# Designing a minibinder for glutathione S-transferase

The target is a glutathione S-transferase from Gammaproteobacteria.

Target sequence: MTMPILYSLRQCPYAMRSRLGILHAQQTVVLRDIDMKNKPEEMLSISPKGTVPVLQLSDGKVIDESLDVMIWALTQSDPNNLFYSHDKQKLPQMLELIHRSDHEFVDALQKYRAASRYHDSNKEECRERCCEWLMEIEHVLTQHTYIMGEKVSLVDYAILPFIRQFSRVDKKWYAQAPLPYLRAWLVNHYNDPTFSKAMFTYPKWHKDADDIIFGDF

Starting binder: DVRIDNIYKEMKELKKEMKKLLKEAEKSGKSKKKLKRMQRAYDEFERLYEKLEKLYKKFKKSGDNDPKLQDEIEELRDEMEDIYEDFMFI

Modelled complex:
């Protein structure tokens, strides 16, 4: 019986999202951490987009959208109830918020990252666009520990990689930003041993390399 | 330290690849805006690579035994990889 194969890239926030989903679902996959310089032909043949993550299931089915990888994993096993299965309104709310994050916050974030990286004069304006979006999350976090309630959920892990990117654009400013609950939320995730497992550095995969088993800890 | 040595080697190779791709993009007629973004990403990567080179030399002088330098090198690698990924999607 073949294991699913995950093509991943350690620093890619979409690939991080998939690794987090797999770990919290207690699933095991063969991990192929790709070399951006030499993208595997094996990956490109099953996912012409050429982006990570790409998950190939044991029956050959391909899932190449990061949220779909998370959902697949948690459908196999959800030991911490990240789907909030006891409240059927919660999962649709999570999916809507993830959608807004992916299409609104991530776009603003990429502009802020670019402005900072390239020393553009509009850096602070771009940062403000991110903050405006994040104030919704900050407000929610004043009411409970995680975005949907007192327990962590799918949406927390789906946005975590992008909040991490935001926090790293200007660390000095972020430490003093008017987002204290978001800062505490991020620290809580950094202290979770599962986050360290998601960020572990593996050798870049090449054809004929020995399999790296991810998720069997 | 093999891991730190590999980081230095890998970032050198990424720098070379980015320079090659920028040169190819100039010849292929990419838009002026895209070429400017690619050039700026490459310039920042090169700036960080120079910093990495200095930290790496200090780390080797320490006998591969300076945890603060190791942390700085790994953080620099993370930032450089982020730039590389952004460059690839221009």

All structures and binding effects here come from computation, not measurement.

## The binder's three helices

Binder A41 grazes target Y118, E75 forms a salt bridge with target K171, and Y84 rests on target M36. Do A41G, E75D and Y84K together help or hurt?

Prediction: Neither, so the starting binder remains the parent, the design on which replacements are made. D75 keeps the salt bridge and adds a backbone hydrogen bond with target R168, while K84 leaves M36. Gain and loss may cancel.

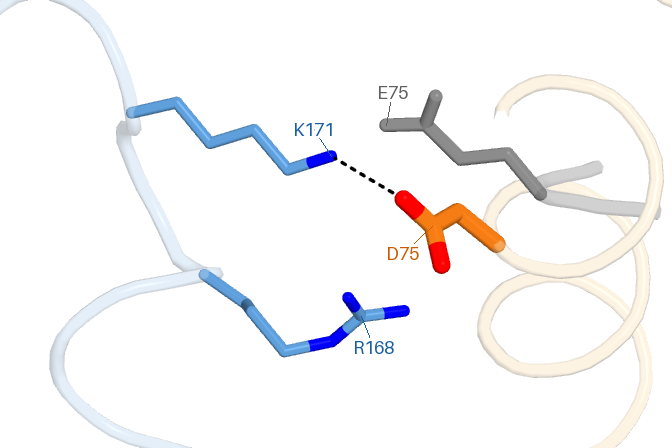
E75D beside target R168 and K171, with the old side chain gray, the new one orange and target residues blue. Only one of the repeated predictions is pictured each time, with dashes for its possible hydrogen bonds; the text follows the consensus of the predictions, so the two can differ.

Binder K20 has no lasting target contact, and R37 in helix 2 brushes target Y118. What is the effect of K20E with R37K?

Prediction: Positive, and this variant becomes the parent. Neither new residue holds a contact, though binder E79 now pairs with target R117. Lowering the binder's positive charge may suit this arginine-rich site.

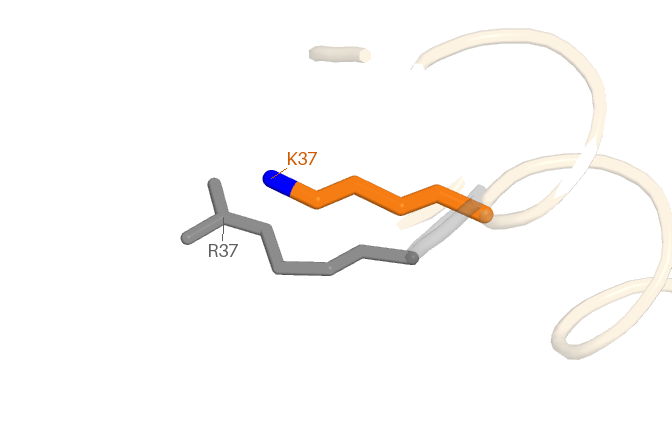
R37K, with no target residue near enough to draw.

In helix 1, R3 lies against target T201, E10 grazes target K204, and L14 rests on target K37. Should we worry about R3W, E10R and L14M?

Prediction: Yes, binding is expected to worsen, and the parent stays. The variant has no reliable placement on the target, so contacts cannot explain the decline.

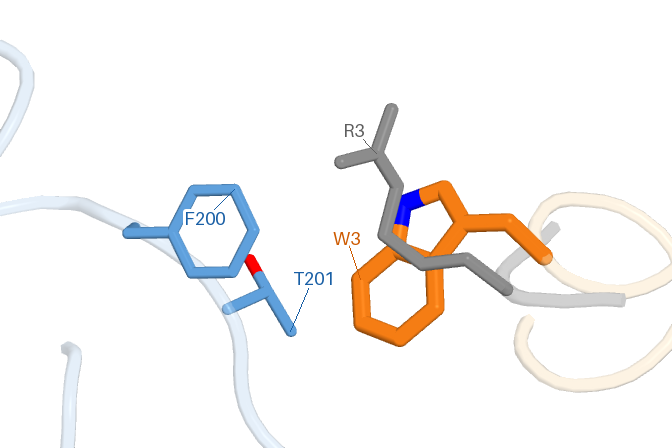
R3W with target F200 and T201.

## Helix 3 and the target's Q11 and M36

Binder E79 pairs with target R117, and E85 lies against target M36. Is E79D with E85M affinity-enhancing, affinity-reducing or neutral?

Prediction: Strongly affinity-enhancing, giving a new parent. The binder shifts, D79 bridges target R168 and K171, and M85 nestles against target Q11, C12 and M36. A flexible, nonpolar methionine plausibly suits this partly nonpolar surface better than a charge, but either replacement could drive the gain.

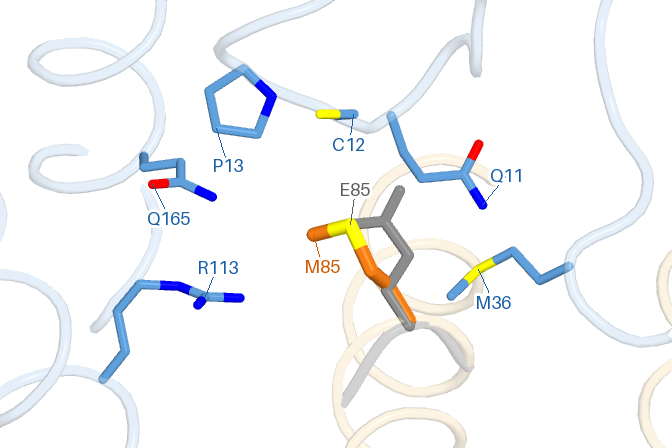
E85M, with the old binder overlaid on the new pose, near target Q11, C12, P13 and M36.

Binder E75 now pairs with target R168 and K171, and Y84 still covers target M36. Would skipping E75D with Y84I mean missing a better binder?

Prediction: No, binding declines, and the parent stays. D75 keeps both salt bridges, but I84 and binder M85 lose M36. Position 84 is the likelier cause, although it tolerated lysine in the earlier pose.

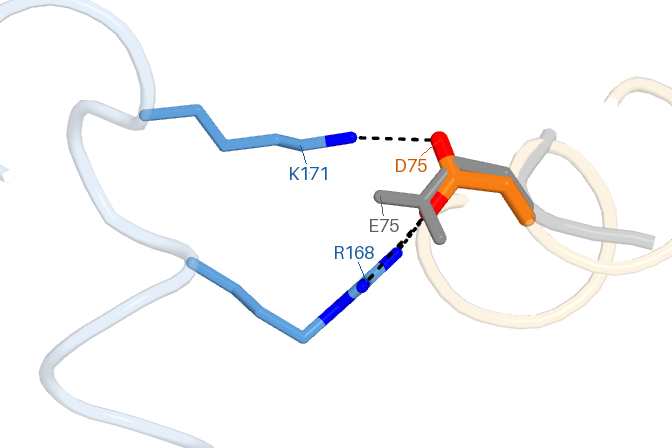
E75D with target R168 and K171.

Binder M85 touches target Q11, C12 and M36, while D86 bridges target R113 and R117. Do M85F and D86E help or hurt?

Prediction: They hurt badly and are not kept. F85 trades M36 for target L9, and E86 keeps only R117. The rigid ring may fit poorly, or the longer acid may be misplaced for pairing with both arginines.

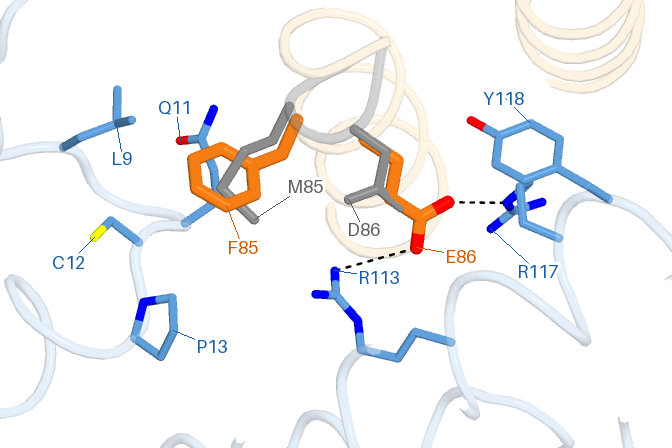
M85F and D86E near target L9, Q11, C12, R113 and R117.

Binder K37 leans on target Y118, and D78 bridges target R10 and R164. What is the effect of K37L with D78A?

Prediction: Strongly negative, so the parent stays. L37 loses its contact, and A78 only grazes target R168. Removing an acid from between two arginines is probably costly, though the leucine may share the blame.

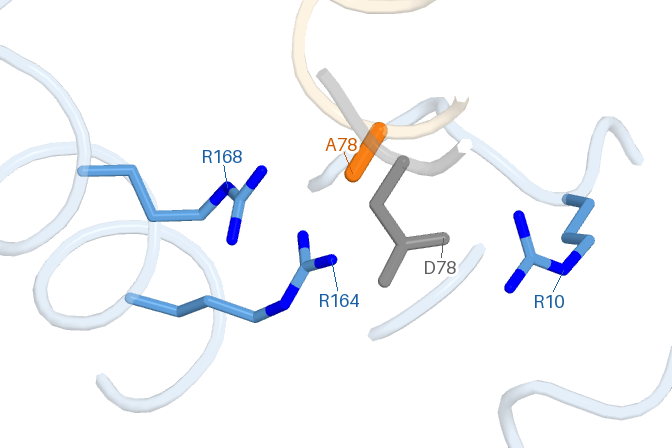
D78A with target R10, R164 and R168.

Binder E17 touches target K37 near the like-charged target D35. Binder E81 pairs with target R10 and rests on Q11, which M85 also touches. Is there reason to fear E17L, E81L and M85L?

Prediction: Yes, modelled binding worsens sharply, and the parent stays. L81 still touches Q11 but cannot form a salt bridge. Branched L85 keeps target Q11 and C12 but misses M36, while L17 stays on target K37. The lost charge pair and altered packing may both matter.

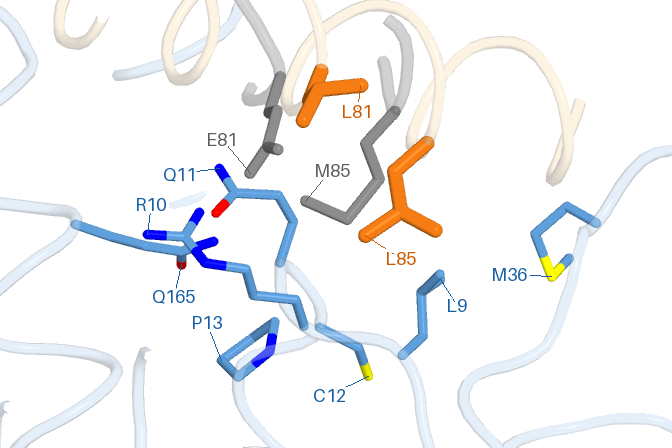
M85L and E81L near target R10, Q11, C12 and M36.

Binder E81 pairs with target R10, and M88 lies across target M36 and K37. How would you classify E81Q with M88I?

Prediction: Affinity-reducing, and not kept. Q81 hydrogen-bonds to target R10 and Q11, while I88 hardly reaches M36. A neutral amide may be a weak substitute for the acid, and isoleucine may lack methionine's reach.

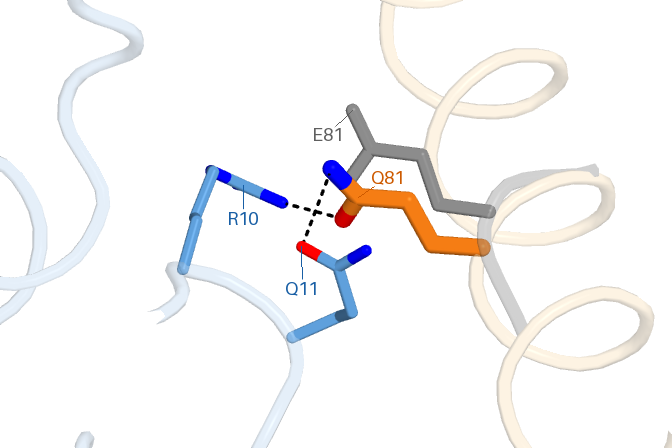
E81Q with target R10 and Q11.

Binder I83 rests on target R117, and M88 on target M36 and K37. Would dropping I83E with M88L cost us a better binder?

Prediction: No, binding falls steeply, and the parent stays. E83 forms no salt bridge and only skims R117. L88 keeps M36 alone, and binder M85 and F89 both lose it. Weaker nonpolar packing in either area could be responsible.

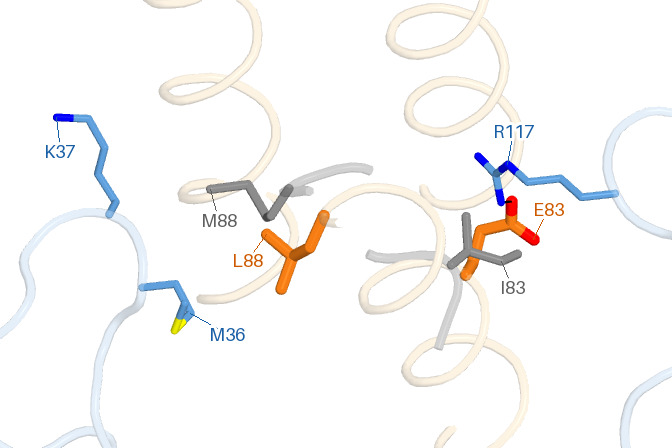
M88L and I83E with target M36, K37 and R117.

## The target's Y118 and its arginines

Binder R40 hydrogen-bonds to the backbone of target Y118, I90 rests against that tyrosine, and L69 has no lasting target contact. Do R40I, L69A and I90L help or hurt?

Prediction: They help, and this variant becomes the parent. I40 and L90 both lie against Y118, while A69 stays off the target. Nonpolar contact with the tyrosine and one less positive charge may explain the gain, though no replacement is tested alone.

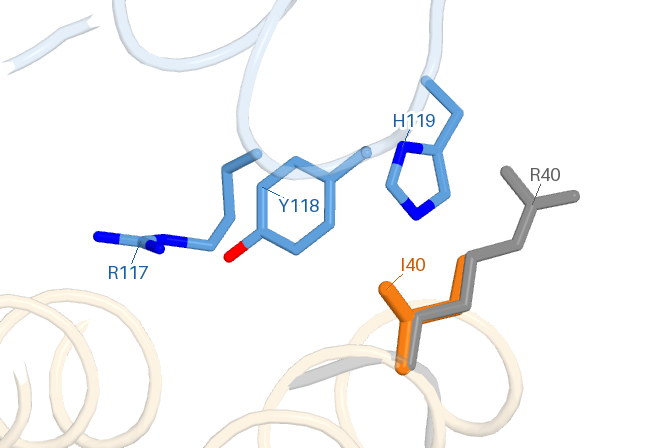
R40I with target R117, Y118 and H119.

Binder R3 and N6 now hold no target contact, while D82 hydrogen-bonds to target Q11 and pairs with R168. What do R3L, N6L and D82T do to binding?

Prediction: Neutral, so the parent stays. L3 settles on target T201 and L6 grazes it. T82 loses both polar contacts, but binder D78 and E81 gain hydrogen bonds to Q11, perhaps compensating.

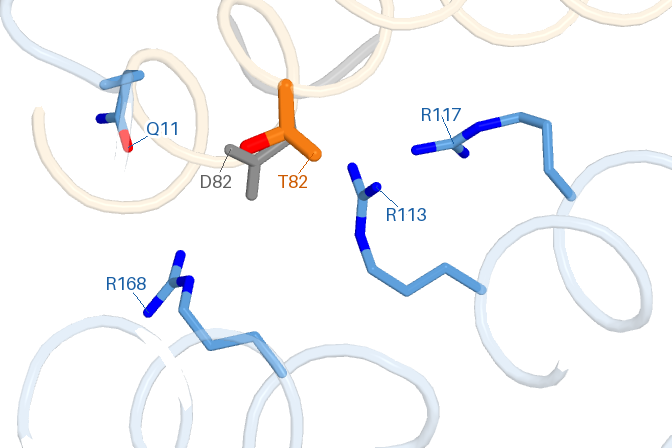
D82T with target Q11, R113, R117 and R168.

Binder E20 brushes target K37. Binder D78 bridges target R10 and R164 and makes a backbone hydrogen bond with Q11. Should E20W with D78W worry us?

Prediction: Yes, binding is expected to weaken, and the parent stays. W20 holds no contact. W78 spreads over target R164, R168, F195 and M199, but its salt bridges are gone, as is binder E75's with target K171. The added packing apparently cannot replace the charge pairs.

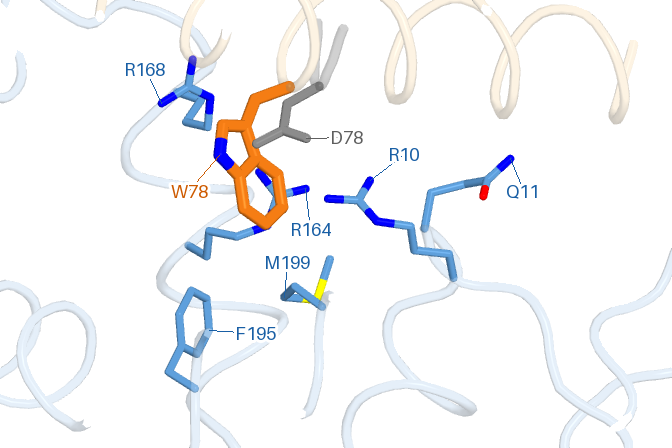
D78W near target R10, R164, R168, F195 and M199.

Binder E17 sits by target D35 and K37, binder K37 rests on target Y118, and D86 bridges target R113 and R117. Are E17K, K37W and D86W together affinity-enhancing, affinity-reducing or neutral?

Prediction: Strongly affinity-reducing, and not kept. K17 pairs with D35, but W37 only skims Y118. W86 lies on R117 and Y118 without salt bridges, and binder I40, I83 and Y84 lose their packing. The bulky rings may disturb the fit while also costing a useful charge.

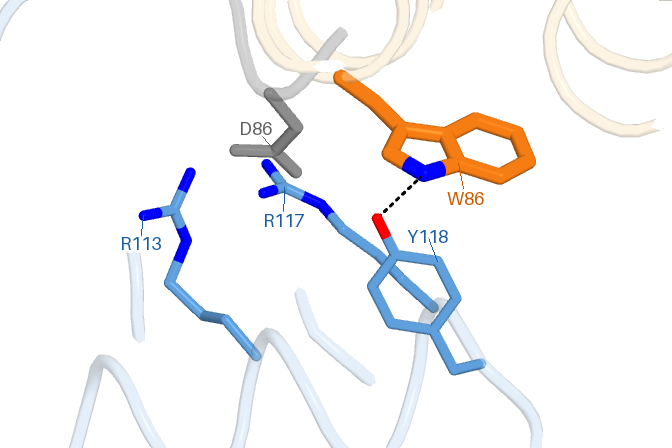
D86W with target R113, R117 and Y118.

Binder I83 touches target R117, and L90 touches target Y118. Would leaving out I83P with L90V mean missing a better binder?

Prediction: No, it binds about the same, so the parent stays. P83 still rests on R117, although proline usually strains a helix, and V90 only grazes Y118. New helix 1 contacts with target T201 and Y202 may offset that loss.

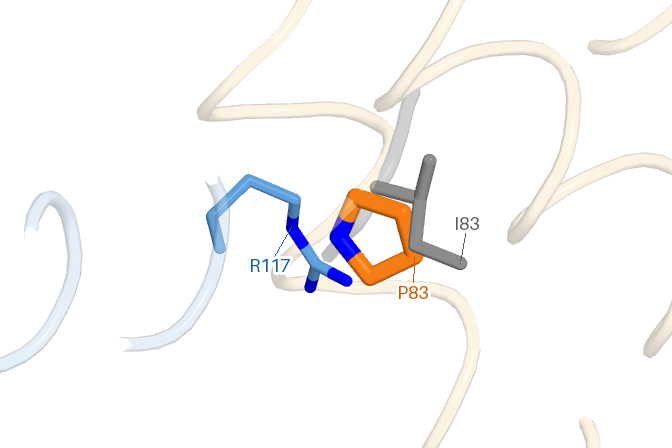
I83P with target R117.

Binder E81 pairs with target R10, I83 rests on target R117, and L90 on target Y118. Do E81R, I83E and L90F help or hurt?

Prediction: They hurt greatly and are not kept. No dependable pose emerges, so there are no contacts to interpret. Repulsion between R81 and target R10 is one possibility, and I83E also appeared in an earlier poor variant.

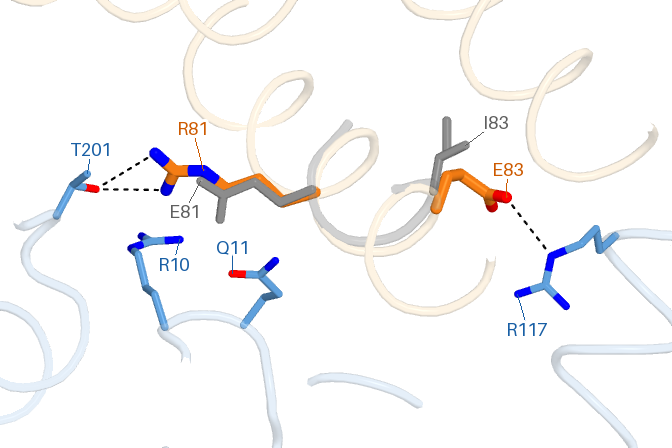
E81R and I83E with target R10, Q11, R117 and T201.

## What this target wants

The best design carries K20E, R37K, R40I, L69A, E79D, E85M and I90L. It is predicted to bind far better than the starting binder, with a confidently modelled interface.

Final binder: DVRIDNIYKEMKELKKEMKELLKEAEKSGKSKKKLKKMQIAYDEFERLYEKLEKLYKKFKKSGDNDPKAQDEIEELRDDMEDIYMDFMFL

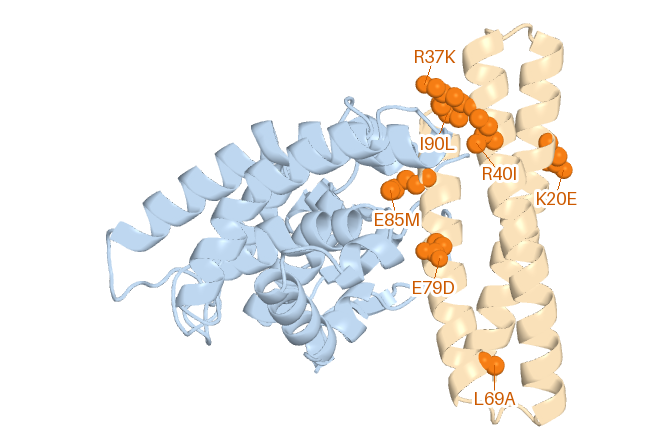
The final complex, with the target pale blue, the binder pale orange and side chains that differ from the start as orange spheres.

The predictions favor an acidic helix 3 facing the target's basic residues. Binder D78 and E81 meet target R10, with D78 also reaching R164. Binder E75 and D79 meet target R168 and K171, and D86 meets target R113 and R117. The acid at binder position 82 appears more dispensable.

They also favor nonpolar packing beside these charges. Flexible methionines suit binder position 85, against target L9, Q11 and C12 in the final model, and position 88, against target M36 and K37. Binder Y84 and F89 add aromatic contact with M36. An uncharged side chain at 83 rests on target R117, while binder I40, L90 and K37 surround target Y118.

The predictions argue against removing the acids at binder positions 78, 81 and 86, lengthening D86, putting glutamate at 83, or exchanging either methionine for a branched or, at 85, an aromatic residue. Because every variant combines replacements, these preferences remain inferences.